# A nanobody against a Pseudomonas YafQ family toxin

The starting design is a 113-residue nanobody that meets its target, a type II toxin-antitoxin system YafQ family toxin from Pseudomonas, largely through CDR2 and the framework. Every structure here is computed, and every verdict on binding comes from a predicted score for the interface, with nothing measured.

Target sequence: MAKKPPKQAQNESPDPKRAALPRRVDYTAEFGKSWERHNRAGRSDMKAMREVMTMIWMGQPLPPSYRDHELRGEWEGTRECHVGGDFLLIYQATEREVVFVDLGTHSELFR

Starting nanobody: QVQLQESGGGLVQAGGSLRLSCAASGNIDGINFTGWYRQAPGKEREFVAAILGPSFTNYADSVKGRFTISRDNAKNTVYLQMNSLKPEDTAVYYCASGGYDYWGQGTQVTVSS

Backbone model:
């Protein structure tokens, strides 16, 4: 049974970190609703979606087939990638945080 | 202000099973993500499994089909059920949750051949 260490990546004591700390991961209410809708409907490749989300939060580069790119205008500060067919993931990522913003088809997201 | 405590590690023969626990306490409001990571001597800490919300789980390729992550919200605890263990699974296992600046001390898993 491991003892509880002093908390955090504070500068007060050595932290035996080997790799960068994982980013915070969260999602919006809109993402949650869209996830449940697509997951329950069974027509979308939710396995591929989970895999892309894992690459994103781990900071791994996405393969070119996902056509990951920044969005502009009203969507400034977000990125879009293509999980397959007309199935899209919208997210924000900074050095310290990933927020999954929404998912769905072009018409669902951009109407 | 989240505190994490890993437990459940130990020595087990190849093919055996262990269940790790990551108990969270403190201000856990709004925390939906818990990840398990592991580090073998001389290697980088690597992702093992994660749970986001009640229905989203994912796993590293090396553990898919053998490990299962789950959550018990009543106990504020996330579990990693590890089956069909291999010597390559030997490592210190860490959980991370909440603010992501919080890691436990880790729990040692040793799988003998």
């Amino acid at each position: 049974m491991a003892k509880k260490p002093p908390k955090q990546a504070q500068n007060e004591s050595p932290d035996p970190k080997r790799a960068a700390l994982p980013r915070r991961v969260d999602y919006t209410a809109e993402f949650g609703k869209s996830w449940e809708r697509h997951n329950r409907a069974g027509r979308s490749d939710m396995k591929a979606m989970r895999e892309v989300m894992t690459m994103i939060w781990m900071g791994q580069p996405l393969p070119p087939s996902y056509r990951d790119h920044e969005l502009r205008g009203e969507w400034e500060g977000t990125r879009e990638c293509h999980v397959g067919g007309d199935f899209l993931l919208i997210y924000q990522a900074t050095e310290r945080e990933v927020v999954f913003v929404d998912l769905g088809t072009h018409s669902e997201l951009f109407r | 202000q989240v505190q994490l405590q890993e437990s459940g590690g130990g020595l087990v023969q190849a093919g055996g099973s262990l269940r790790l626990s990551c108990a969270a306490s403190g201000n856990i409001d709004g925390i939906n993500f818990t990840g398990w990571y592991r580090q073998a001597p001389g290697k980088e800490r690597e992702f093992v499994a994660a749970i986001l919300g009640p229905s989203f789980t994912n796993y590293a390729d090396s553990v898919k089909g053998r490990f299962t992550i789950s959550r018990d919200n009543a106990k504020n605890t996330v579990y990693l059920q590890m089956n069909s263990l291999k010597p390559e699974d030997t490592a210190v296992y860490y959980c991370a949750s909440g603010g992501y600046d919080y890691w436990g001390q880790g729990t040692q898993v040793t799988v003998s051949s």

Numbering is sequential along each chain, with no antibody scheme applied. In the binder's CDR2, F56 rests against target W35, R50, M53 and W57, while L52 covers target V25, Y27 and F100. Binder N58 hydrogen-bonds to target T54 and the backbone of R50, and binder F33, in CDR1, lies against target V25 and W57. The framework residues Y37, F47 and W103 together cover target L21, P22, T54, W57 and M58.

Substitutions always refer to the binder. Each candidate is built on the running best, initially the starting design, and compared with it.

## Candidate 1

Q: What does F56Y do in CDR2?

A: It is predicted to be damaging. Phenylalanine sits among target W35, R50, M53 and W57, but with tyrosine the binder has no reliable placement. The only addition is a hydroxyl, which may be hard to accommodate in these largely nonpolar surroundings.

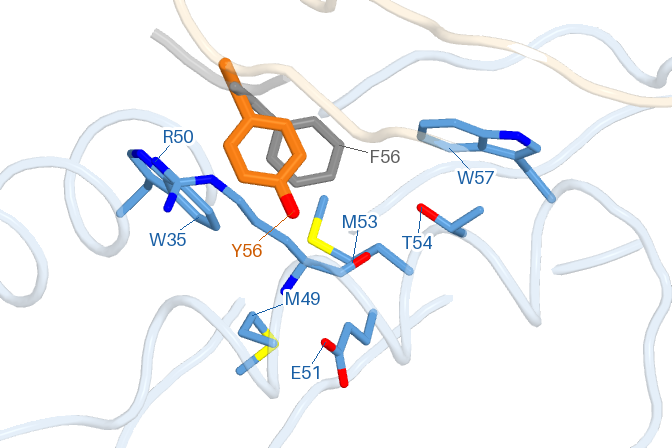
F56Y, laid onto the earlier pose, near target W35, R50, M53 and W57, with the old side chain gray, the new one orange and target residues blue. The close-ups each come from a single predicted structure, whose polar contacts are dashed; the text follows the consensus of the predictions, so the two can differ.

## Candidate 2

Q: How do G53Y and F56S fare together in CDR2?

A: The pair scores below the running best, and the model cannot place it with confidence. Binder G53 only grazes target Y27, whereas serine at 56 gives up the ring that lies against target W35 and W57. That loss is a plausible cause, though the two effects cannot be separated.

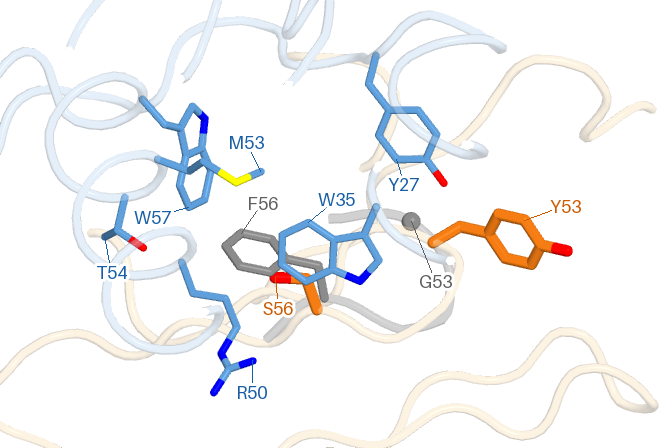
G53Y and F56S, with target Y27, W35, R50, M53 and W57.

## Candidate 3

Q: What follows from Y102R in CDR3?

A: It is predicted to be tolerated, scoring about level with the running best, and is not kept. Tyrosine brushes target Q8; in a shifted pose, arginine brushes target K17 and L21. Neither engages much, which suggests a peripheral position.

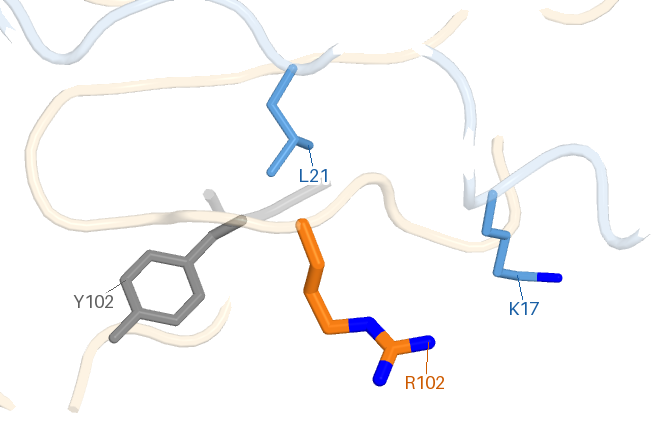
Y102R near target K17 and L21, with the old binder laid onto the new pose.

## Candidate 4

Q: Suppose CDR2 takes both L52N and G53S. What happens?

A: The modelled interaction gets weaker, and the pose becomes uncertain. Leucine at 52 covers the hydrophobic target residues V25, Y27 and F100, which polar asparagine would probably suit less well. Serine at 53, beside target Y27, may also contribute.

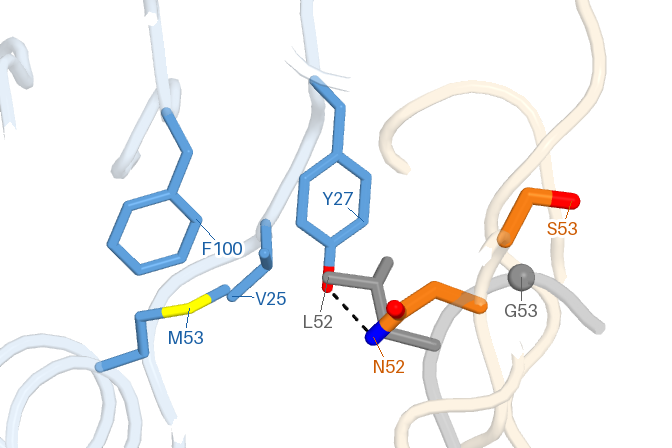
L52N and G53S, with target V25, Y27, M53 and F100.

## Candidate 5

Q: What is the effect of Y100P with D101Y in CDR3?

A: Together they are predicted to destabilize the complex, leaving no dependable pose. Binder Y100 lightly touches target L21, P22 and R24, and binder D101 skims target Q8 and L21. Such faint contacts do not explain the result, although proline could alter the loop's shape.

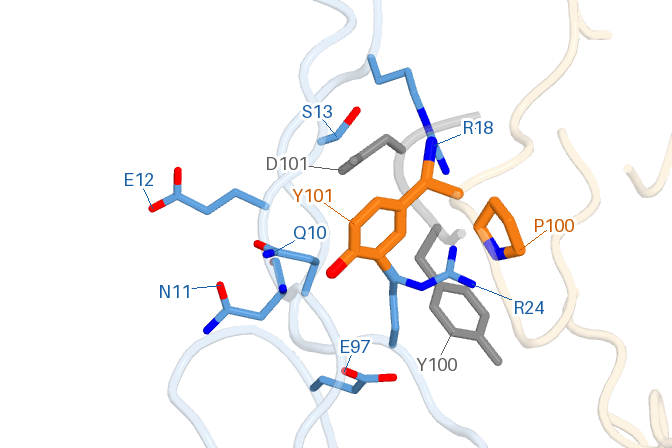
Y100P and D101Y, with target residues including R18, R24 and E97.

## Candidate 6

Q: Where does L52Y leave the design?

A: It scores below the running best. Leucine's fit against target V25, Y27 and F100 gives way to an uncertain placement. Tyrosine is larger and ends in a hydroxyl; taken with the asparagine candidate, this suggests that the starting pose prefers a moderate, nonpolar side chain here.

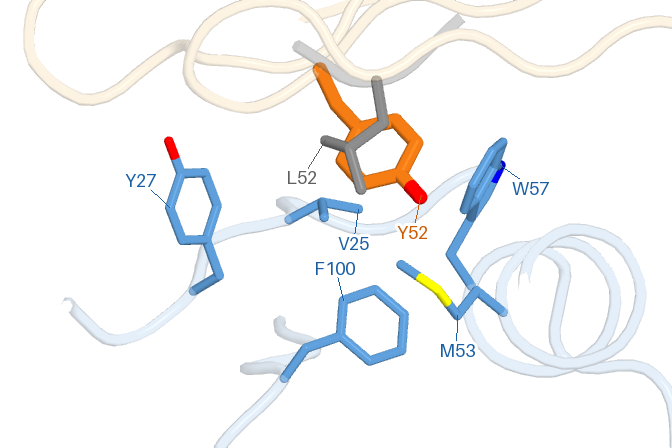
L52Y, with target V25, Y27, W57 and F100.

## Candidate 7

Q: What about lysine in CDR2, with F56K?

A: The predicted interaction weakens, and no convincing pose emerges. Lysine replaces the flat ring against target W35, M53 and W57 with a flexible chain, and would bring a positive charge near target R50. Either could be unfavorable.

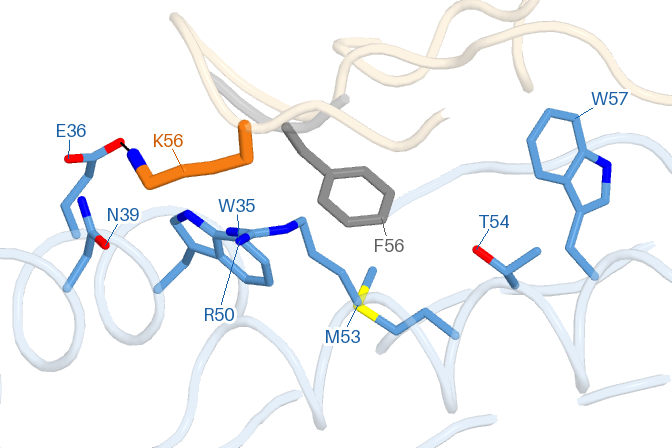
F56K, with target W35, R50, M53 and W57.

## Candidate 8

Q: How does CDR3 respond to Y100W?

A: The substitution is predicted to be damaging. Tyrosine makes only glancing contact with target L21, P22 and R24, yet with tryptophan the binder cannot be placed reliably. The contacts offer no clear reason.

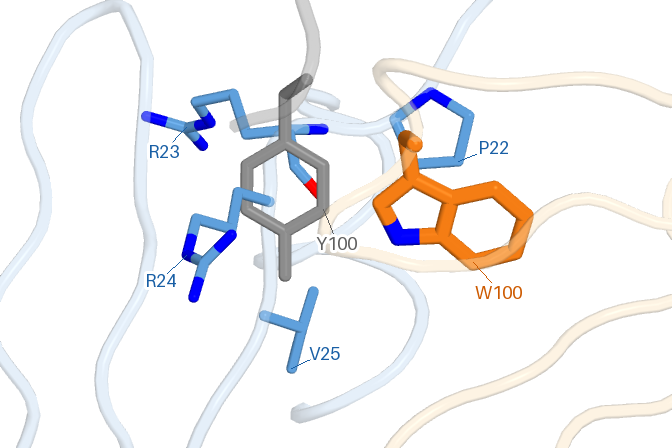
Y100W, with target P22, R23, R24 and V25.

## Candidate 9

Q: What comes of D101N in CDR3?

A: This candidate scores below the running best and lacks a trustworthy pose. Asparagine keeps roughly the shape of aspartate while removing its charge. Since aspartate only skims target Q8 and L21, direct contacts leave the result unexplained.

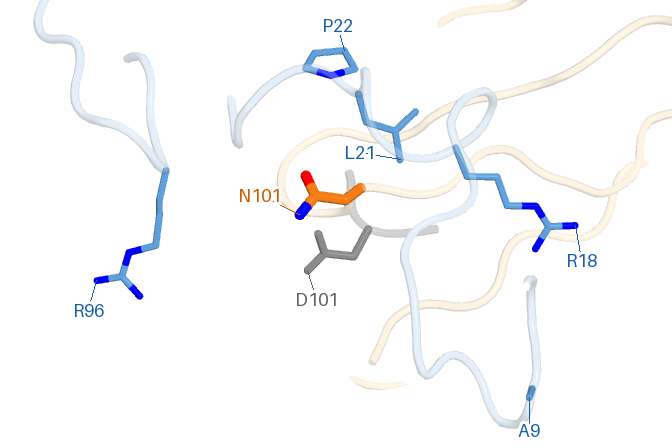
D101N, with target R18, L21, P22 and R96.

## Candidate 10

Q: What happens when F56E in CDR2 joins D101Y in CDR3?

A: The combination is predicted to destabilize the complex, and its pose is unresolved. Glutamate could in principle pair with target R50, but it sacrifices the ring against target W35, M53 and W57. Binder D101, at the edge of the interface, changes too, so neither substitution can be singled out.

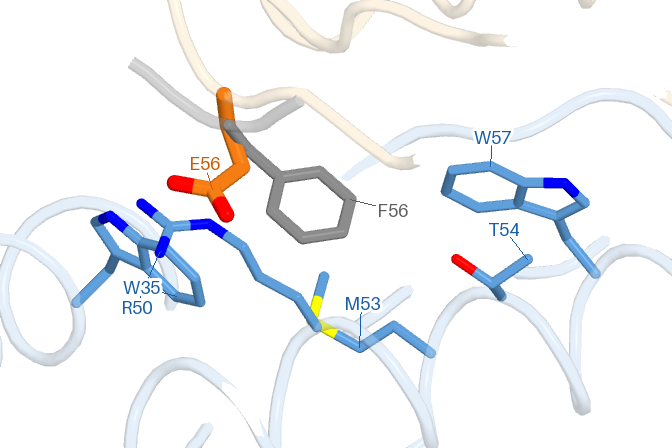
F56E, laid onto the earlier pose, with target W35, R50, M53 and W57.

## Candidate 11

Q: What does F33V do in CDR1?

A: It scores far above the starting design in the prediction and becomes the running best. Phenylalanine touches target V25 and W57; valine keeps V25 alone, and the pose shifts. Binder N32 gains a hydrogen bond to the backbone of target Y27. Binder Y37 moves from target P22 to L21, binder F47 trades target T54 for P22, and binder N58 loses its hydrogen bond to target T54. The smaller side chain seems to let the nanobody settle closer to the target strand that carries V25 and Y27.

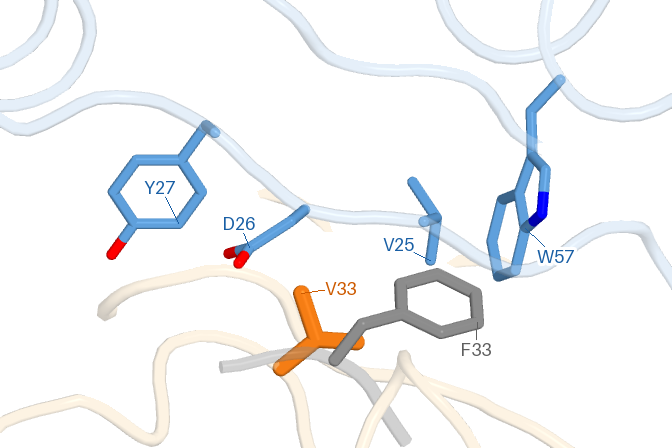
F33V, with target V25, D26, Y27 and W57.

## Candidate 12

Q: How does CDR2 fare with S55D and N58V?

A: The pair is predicted to be advantageous, and both are carried forward. Serine at 55 hydrogen-bonds to target W35. Aspartate keeps that bond, adds one to target N39, and engages target R50 through a salt bridge and a backbone hydrogen bond. At 58, valine lies against target W57 as asparagine does, but offers a nonpolar surface. Both make chemical sense, and their shares are unknown.

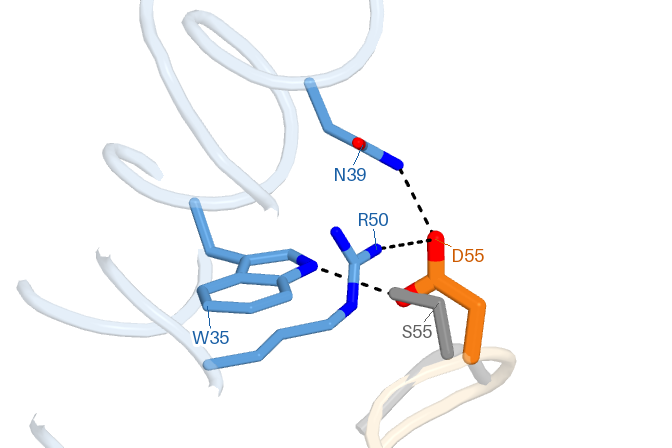
S55D, with target W35, N39 and R50.

## Candidate 13

Q: What is the result of L52H in CDR2 with Y100K in CDR3?

A: The modelled interaction gets weaker, and the binder adopts a different pose. In the running best, L52 rests on target Y27, while binder Y100 now lies against target L21 and R24 and hydrogen-bonds to the backbone of P22. Histidine instead meets target R50, M53 and T54, and lysine forms a salt bridge with target D26. The new contacts apparently fail to repay those given up.

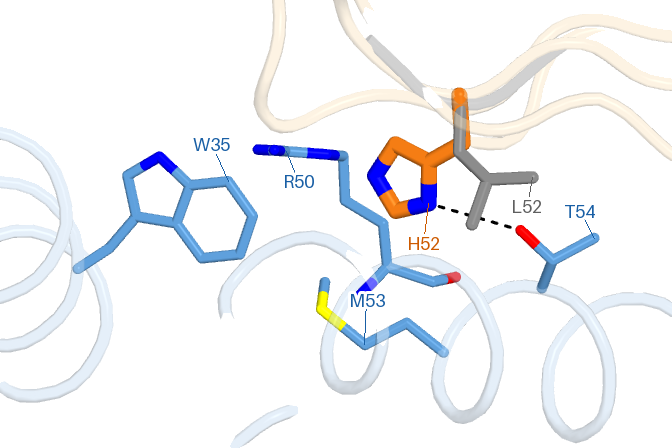
L52H near target W35, R50, M53 and T54, with the old binder laid onto the new pose.

## Candidate 14

Q: What does Y100I do on its own?

A: It scores far below the running best. Isoleucine only grazes target R24, losing tyrosine's contact with target L21 and its hydrogen bond to the P22 backbone. The pose shifts and binder W103 leaves target L21, although binder D101 gains a salt bridge with target R24. Hydrophobicity alone seems insufficient: tyrosine's ring and hydroxyl probably both help.

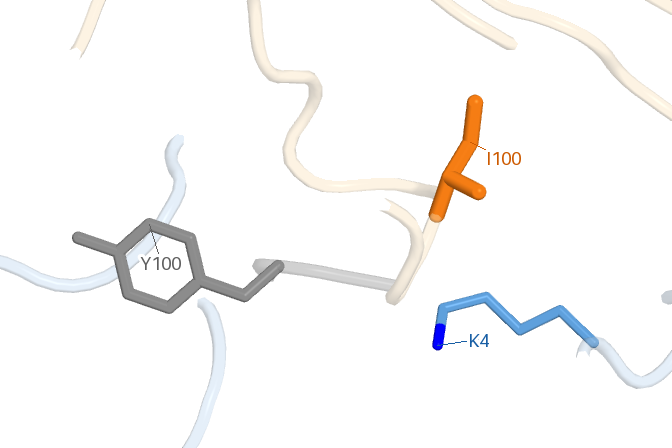
Y100I with target K4, the old binder laid onto the new pose.

## Candidate 15

Q: And V33M in CDR1?

A: It is predicted to be damaging. Valine in the running best touches target V25 and Y27, whereas methionine touches V25 and W57, as phenylalanine does in the starting design. This outcome comes despite added packing of binder N32 on target D26 and binder Y100 on target P22. All the variants at 33 fit a preference for a compact side chain.

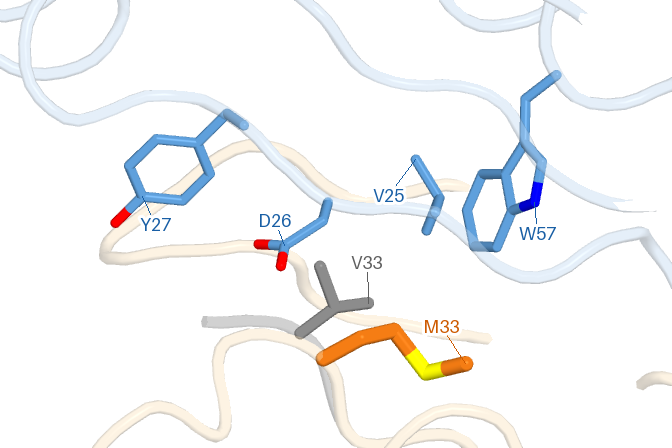
V33M, with target V25, D26, Y27 and W57.

## Candidate 16

Q: What do G99D and Y100Q do to CDR3?

A: They are predicted to destabilize the complex greatly. Where glycine skims target R24 and V25, aspartate lies against R24 and hydrogen-bonds to the V25 backbone. Glutamine, however, only brushes target P22 and R24, and binder W103 again loses target L21. The resemblance to Y100I points toward the missing tyrosine, though G99D is not tested alone.

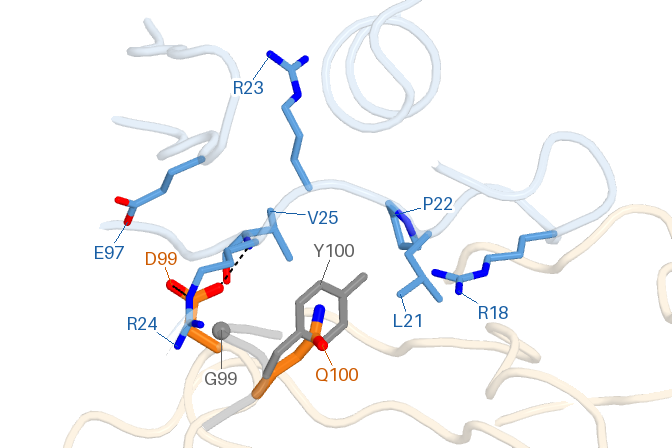
G99D and Y100Q, with target L21, P22, R24 and V25.

## Candidate 17

Q: How does D55W in CDR2 combine with Y100K in CDR3?

A: The modelled interaction gets much weaker. Tryptophan spreads over target Y27, F31, G32, W35 and E36 and hydrogen-bonds to E36, but gives up aspartate's side-chain bonds to target W35, N39 and R50. Lysine, unlike tyrosine, finds no stable partner. The pose shifts, and binder F56 loses target W35. Tryptophan's broad contact evidently does not offset the combined losses.

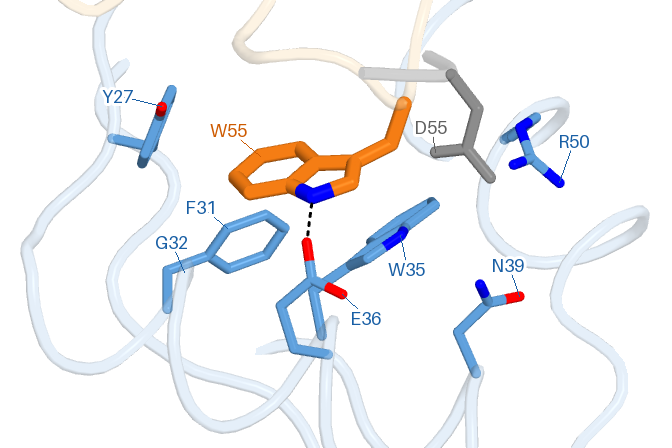
D55W, with target Y27, F31, W35, E36, N39 and R50.

## Candidate 18

Q: What does G53L do in CDR2?

A: It is predicted to stabilize the complex and becomes the running best. Glycine hardly reaches target Y27, while leucine nestles against both Y27 and W35. Binder D55 loses its salt bridge with target R50, so the added nonpolar contact appears to outweigh that loss. The earlier tyrosine and serine at 53 come with other substitutions on the starting design, and say little about this position alone.

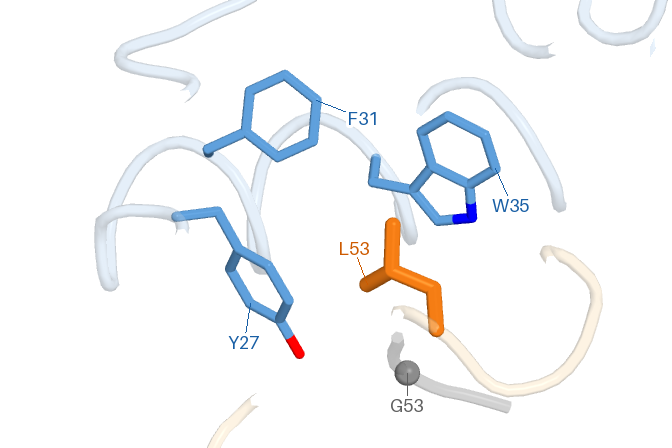
G53L, with target Y27, F31 and W35.

## What this target wants

The best design overall carries F33V, G53L, S55D and N58V. It scores far above the starting design, and its interface is predicted with confidence.

Final nanobody: QVQLQESGGGLVQAGGSLRLSCAASGNIDGINVTGWYRQAPGKEREFVAAILLPDFTVYADSVKGRFTISRDNAKNTVYLQMNSLKPEDTAVYYCASGGYDYWGQGTQVTVSS

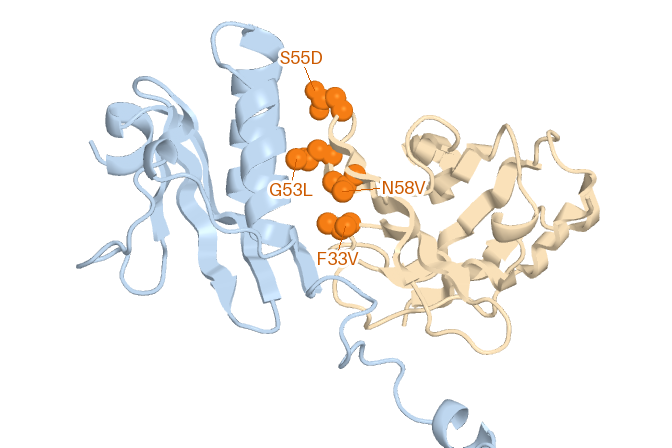
The whole final complex, with the target pale blue, the binder pale orange and the side chains that differ from the start as orange spheres.

Along the target's R24 to Y27 strand, the predictions favor compact valine at binder position 33, against V25 and Y27. Hydrogen bonds surround it: binder N32 to target D26 and the Y27 backbone, the backbone of binder L52 to target Y27, and binder G98 to target V25, backbone to backbone.

On the target's helices, they favor nonpolar CDR2 side chains: leucine at 53 against target Y27 and W35, and phenylalanine at 56 against target W35, R50 and M53. Aspartate at 55 hydrogen-bonds to target W35 and N39, and valine at 58 covers target W57, though these two are supported only as a pair.

At the target's L21 and P22 loop, they favor tyrosine at binder position 100, which packs against L21 and R24 and hydrogen-bonds to the P22 backbone. The framework completes the interface, with binder Y37, R45 and W103 on target L21, and binder F47 on target P22, W57 and M58.

The predictions disfavor long or bulky side chains at binder position 33 and polar or charged ones at 56. Every candidate replacing binder L52, Y100 or D101 also scores lower, although many change another residue too, and D101 is varied only before the pose shifts with F33V. A new salt bridge is no guarantee of a higher score: on this target, the models favor well-fitted nonpolar packing supported by hydrogen bonds.